Researcher: A phenylalanine on one of the target's loops meets two of the binder's helices at once. The target is a bacterial bleomycin resistance protein, and the binder is a 93-residue minibinder.

Target: MRQTVIPQLRVLSAERSLPFYVDGLGFSVDWQHQFEPGFPLFLQITREGQTLFLTEHTGDCEVGGAVYLIVPDVDECHRRFRANGVTPTEAPHDTPWGSREMSVTDPDGNRLRFATDAD

Starting binder: SYEEMFDYELSRLLAAAHRRAREPGSEEVARALGDEMAAKVIRLARRYAERMGGESPDEIARRMVRALREAELPPVVVERLERAVEALERARQ

Here is the predicted structure of the unmutated complex.
Amino acid sequence: MRQTVIPQLRVLSAERSLPFYVDGLGFSVDWQHQFEPGFPLFLQITREGQTLFLTEHTGDCEVGGAVYLIVPDVDECHRRFRANGVTPTEAPHDTPWGSREMSVTDPDGNRLRFATDAD
Amino acid sequence: SYEEMFDYELSRLLAAAHRRAREPGSEEVARALGDEMAAKVIRLARRYAERMGGESPDEIARRMVRALREAELPPVVVERLERAVEALERARQ
């Protein structure tokens, strides 16, 4: 793994959120932890070399977080996400600063922005 | 609550262990990681026992190791955790 910063996002329910991340966006669960049944979940998920933590724990971070993910082809991401039932908050568009970007929002209001640098 | 914060600290320990377990290294490095993790698990268990009451540190550490077994750690790390908890259990008896 070459990622040296791992964003952490708060989710209210991993059971509800994981279909969005796994089935919708194509993340895989690397591992998860729950001390005992009924305790908050903490998970590591990865998609195409980009890793995030998801946590149900209170007291560390709050819902409504945001991450910016640089990807080779945001239009391909859009096609895959739409095929999996994910409707972007902002569909792919060109920005004045030379990138092409799309944003999606998870069930708890966390925003993931996917971007491809121009040429 | 303190119970939620304790549980979160265990999750952070696990995240660090996973990152270190992926680094290139020998079996000796992996055993050292396991021993280091075991010391931290025991320290957390003792702190939890002091704050919450009801269970001894070895009982809490056993519960922690059970949870960690489900977390995809390398077998040698799990082995070191098991040995450390077994030693703690024997010392209490």

How do they fit together?

Modeller: The structures and binding outcomes here are all computed, with no affinity measurements behind them. That phenylalanine is the target's Phe35, contacted by binder helices 1 and 3. Helix 1 also lies across the target's strand residues Trp31, His33, Phe42 and Phe53, and reaches its loop residues Phe39, His57 and Asp60.

Researcher: What happens with the binder mutations L10V/R63Q?

Modeller: This candidate is less likely to bind than the start, by the model. The binder's Leu10, in helix 1, packed against target His33 and Phe35, while its Arg63, in helix 3, lay against Phe35 and formed a salt bridge with target Glu36. Valine is shorter and glutamine uncharged, but no reliable pose emerges to show which matters.

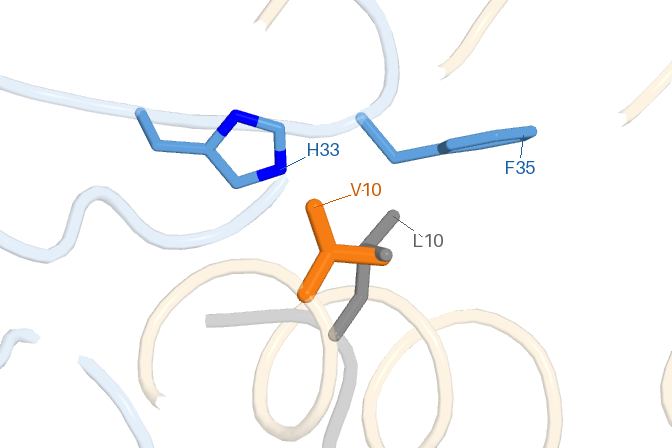
L10V beside target His33 and Phe35, with the old side chain gray, the new one orange and target residues blue. Throughout, dashed lines are the polar contacts of just the one model drawn; only those that persist from model to model count as bonds in the text.

Researcher: And R22N/A71S?

Modeller: It is expected to be a much stronger binder and becomes the running best. Binder Arg22 only grazed target Asp30 and Gln44, and Asn22 makes no lasting contact. In helix 3, Ala71 brushed target Trp31 and Gln32, whereas serine's hydroxyl hydrogen-bonds to the Gln32 backbone. That bond may help, though neither mutation appears alone.

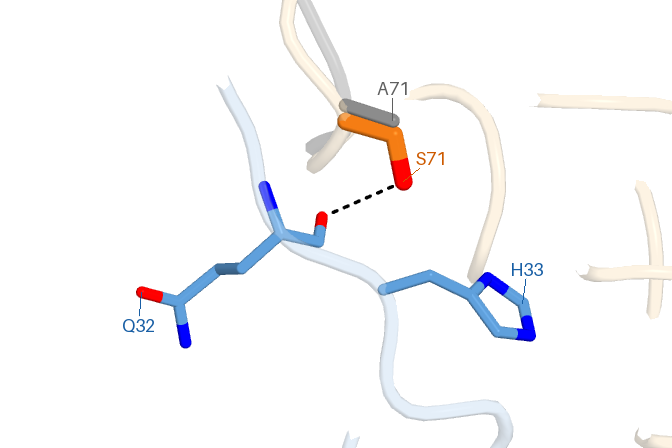
A71S with target Gln32 and His33.

Researcher: What about R63F/S71L on top of that?

Modeller: Binding becomes far less likely, by the model, and no dependable pose is found. Phenylalanine cannot replace binder Arg63's salt bridge to target Glu36, and leucine puts bulk where Ser71's hydroxyl met the target backbone. Either could be responsible.

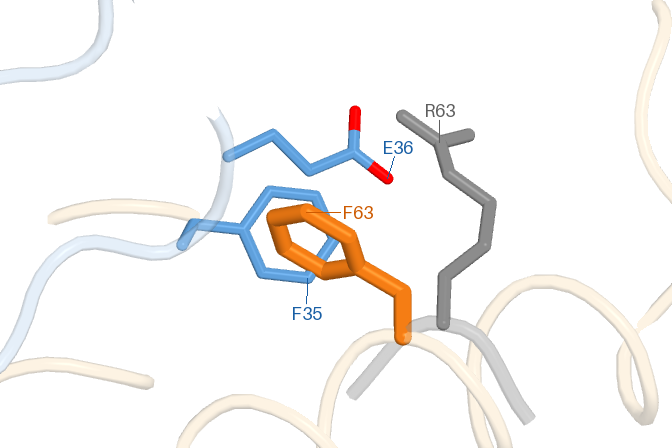
R63F laid onto the earlier design's pose, with target Phe35 and Glu36.

Researcher: How does Y2D/Y8L fare, in helix 1?

Modeller: A stronger binder is expected, so this is the new running best. Position 2 has no stable target contact either way. Binder Tyr8 hydrogen-bonded to target Gln8 and Asp60 and packed against Phe42, His57 and Asp60. Leu8 keeps only the His57 and Asp60 packing, but binder Arg12 gains a salt bridge to Asp60. Perhaps the smaller side chain frees that carboxylate, though Asp2 may contribute too.

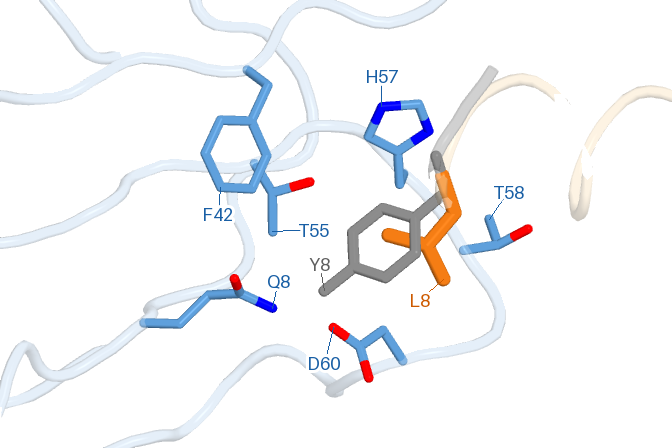
Y8L among target Gln8, Phe42, His57 and Asp60.

Researcher: What does L10I/E72D do?

Modeller: It is expected to bind much more weakly than the running best. Binder Ile10 still touches target His33 and Phe35, but the shorter Asp72, in a binder loop, loses Glu72's contact with target Trp31. The binder's Ser71 hydrogen bond and Glu3's packing against target Phe39 also disappear, suggesting a wider shift in fit.

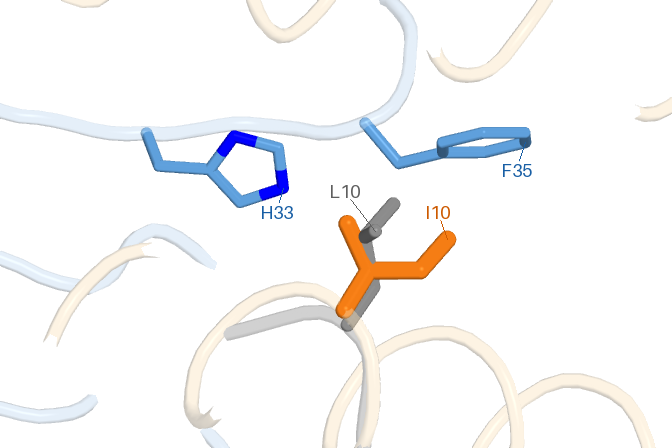
L10I against target His33 and Phe35.

Researcher: And E3D/R63M?

Modeller: The model makes this one less likely to bind. Binder Asp3 no longer reaches target Phe39 as Glu3 did. Met63 preserves the packing against target Phe35 but has no charge to pair with Glu36. Both losses are plausible costs.

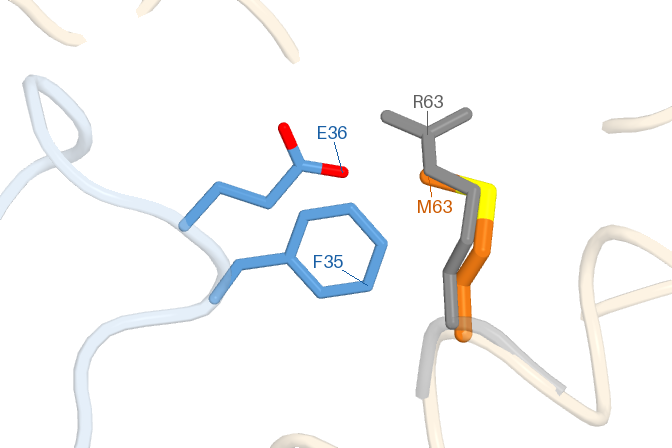
R63M near target Phe35 and Glu36.

Researcher: What about L14A by itself?

Modeller: This candidate is expected to bind more strongly and takes over as the running best. In helix 1, Leu14 packed against target Trp31 and His33; alanine touches only His33. Binder Ser71 trades its hydrogen bond for packing on His33, while binder Met64 leaves target Phe35 and Glu72 leaves Trp31. The lost contacts don't explain the gain, but a smaller side chain may let the helix settle more comfortably against the strand.

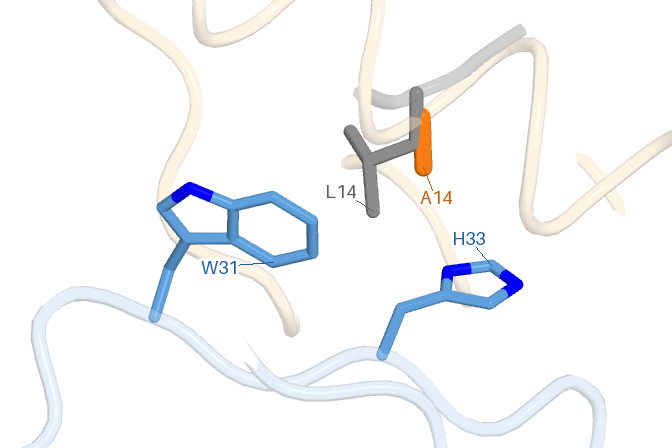
L14A beside target Trp31 and His33.

Researcher: How about D7V/H18L?

Modeller: A weaker binder is expected. Binder Val7 keeps Asp7's contacts with target Phe39 and His57 and adds Phe35, and Leu18 rests on target Trp31 as His18 did. Binder Arg19 gains target Ile6, but Ala15 loses target Phe53 and Ser71 loses His33. Extra hydrophobicity here may come at the expense of fit elsewhere.

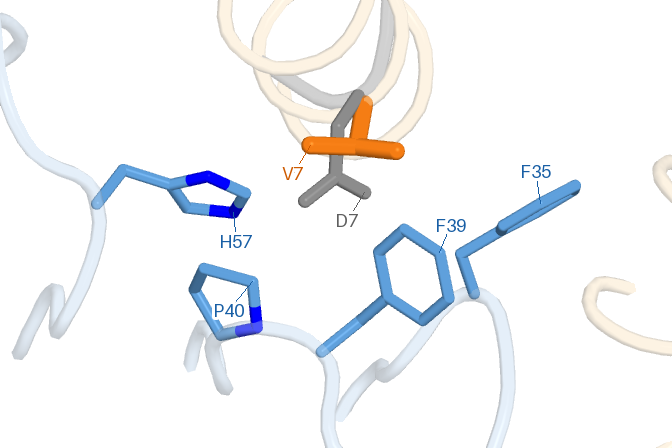
D7V with target Phe35, Phe39, Pro40 and His57.

Researcher: What does A67R do, in helix 3?

Modeller: It leaves the design far less likely to bind, by the model, with no trustworthy pose. Binder Ala67 sat directly against target Phe35. This mutation comes alone, and the natural inference is that a long, charged side chain cannot fit there.

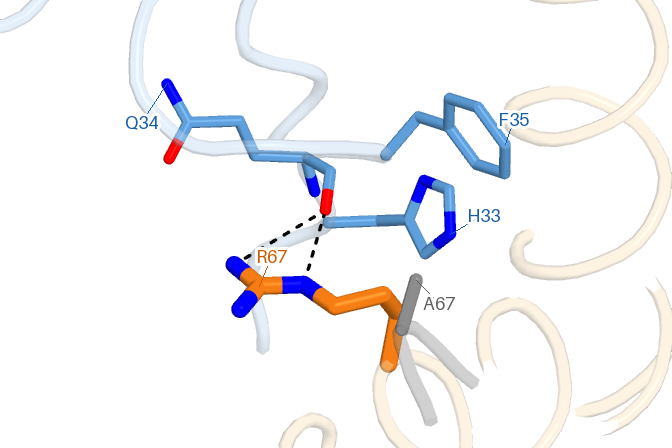
A67R beside target His33, Gln34 and Phe35.

Researcher: And E4D/L10I?

Modeller: Weaker binding is expected. Binder position 4 only skims target Thr58 with either acid, and Ile10 retains target His33 and Phe35. Binder Ser11 even gains a hydrogen bond to His33, and Ala67 packs against it, so the contacts don't account for the decline. Both Ile10 candidates fall behind, hinting that branching next to the backbone suits this helix position poorly.

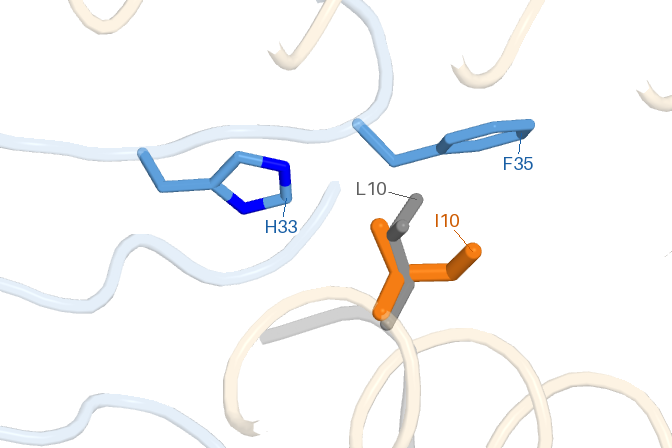
L10I with target His33 and Phe35.

Researcher: What comes of H18R/R83E?

Modeller: By the model, it is much less likely to bind. Binder Arg18 still lies on target Trp31, and position 83, in helix 4, has no steady target contact before or after. Only binder Ser71's packing against target His33 is lost, which hardly explains so large a drop.

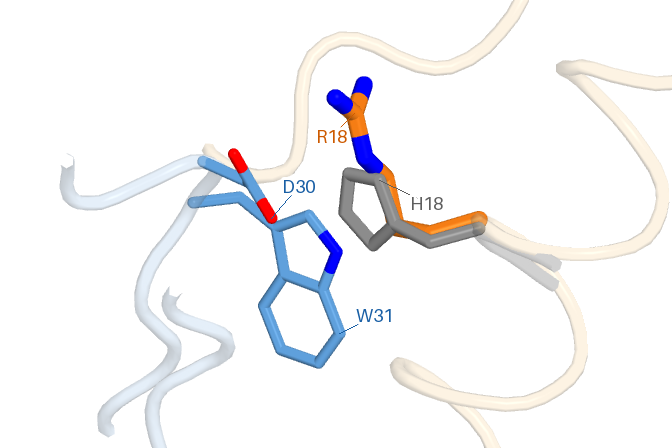
H18R near target Asp30 and Trp31.

Researcher: And L10N/E23P?

Modeller: This is expected to be a far weaker binder, and its pose is unresolved. Asparagine puts a polar amide where binder Leu10 met the rings of target His33 and Phe35. Proline removes the acid through which Glu23, in a binder loop, paired with target Arg2. Their effects can't be separated.

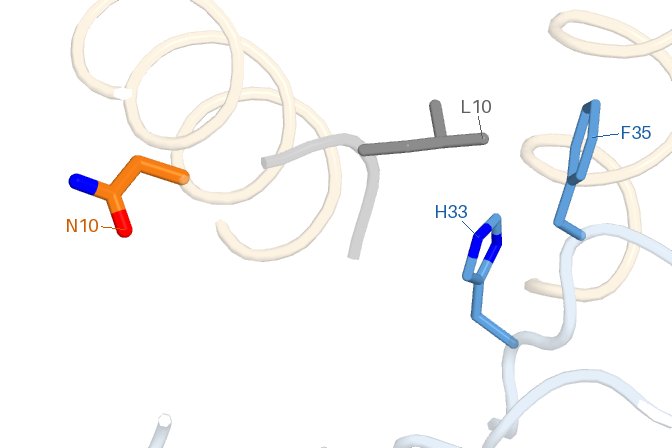
L10N laid onto the earlier design's pose, with target His33 and Phe35.

Researcher: What about E4L/S11P?

Modeller: The modelled likelihood of binding falls sharply. Binder Leu4, like Glu4, scarcely reaches target Thr58. Ser11 packed against target Phe42 and His57 and hydrogen-bonded to His57; Pro11 keeps the packing and adds His33 but loses the bond. Binder Glu3 also leaves target Phe39. Proline lacks the backbone NH that helices rely on, so it may distort helix 1.

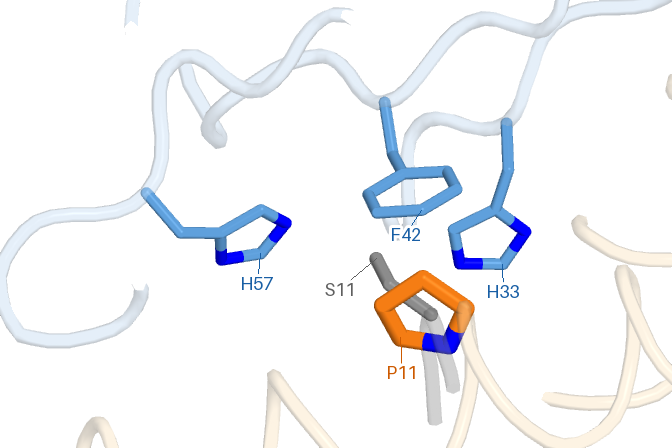
S11P among target His33, Phe42 and His57.

Researcher: How does R12Y/R66L compare?

Modeller: It is about as likely to bind, by the model, and the running best stays. Binder Tyr12 replaces the salt bridge to target Asp60 with hydrogen bonds to Gln8 and Asp60 and packing against Phe42 and Asp60. In helix 3, Leu66 gives up Arg66's salt bridge to target Glu36. The changes may offset each other, or both may matter little.

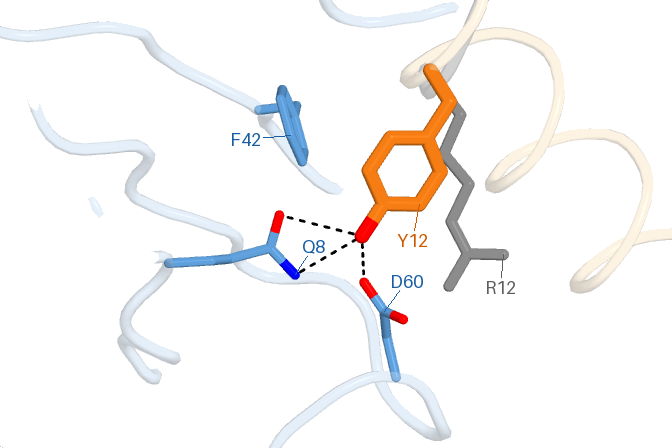
R12Y with target Gln8, Phe42 and Asp60.

Researcher: And S11A alone?

Modeller: Expected binding is essentially unchanged, so it isn't carried forward. Binder Ala11 keeps target Phe42 but loses His57, while binder Asp7 switches from packing against His57 to hydrogen-bonding with it. Serine's hydroxyl thus seems dispensable, and its loss is unlikely to explain the proline result.

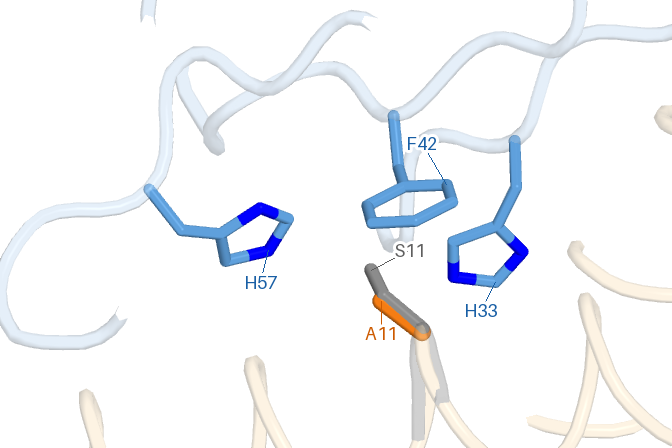
S11A beside target His33, Phe42 and His57.

Researcher: What about R63A/R66L?

Modeller: This candidate is less likely to bind, by the model. Binder Ala63 still touches target Phe35, but neither position now pairs with Glu36, and binder Glu3 loses target Phe39. Since R66L was tolerated alongside R12Y, I suspect the loss of Arg63, or of both charges together.

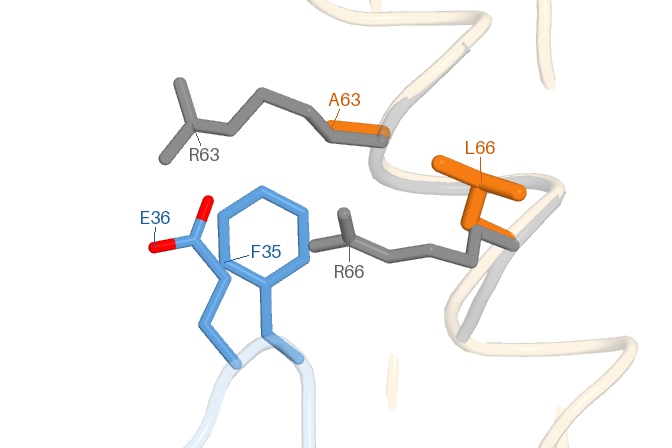
R63A/R66L near target Phe35 and Glu36.

Researcher: Which design is best overall?

Modeller: The one carrying Y2D/Y8L/L14A/R22N/A71S. It has a confidently predicted interface and is expected to be a much stronger binder than the start.

Final binder: SDEEMFDLELSRLAAAAHRRANEPGSEEVARALGDEMAAKVIRLARRYAERMGGESPDEIARRMVRALRESELPPVVVERLERAVEALERARQ

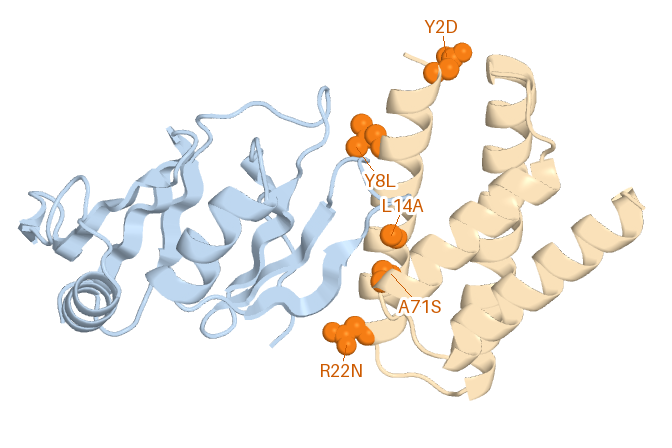
The whole final complex, with the target pale blue, the binder pale orange and side chains that differ from the start as orange spheres.

Researcher: So what does this target want from a binder?

Modeller: The predictions favor surrounding target Phe35 with binder Phe6, Leu10, Arg63 and a small Ala67, with Arg63 and Arg66 facing target Glu36. Every candidate replacing Leu10 or Arg63 falls behind, though always with a second mutation present.

Against the target's strands, they favor small binder side chains: serine or alanine at 11 by Phe42, Ala14 and Ser71 by His33, and Ala15 by Trp31 and Phe53, with His18 resting on Trp31. Around the target's loops, the favored design sets Glu3 and Asp7 against Phe39, Leu8 against His57, Arg12 with Asp60, and Glu23 with Arg2.

They argue against arginine at binder position 67 and, less directly, against proline within helix 1, shorter or beta-branched residues at 10, and leaving target Glu36 without a positive partner. Added contacts alone are no guide to stronger predicted binding.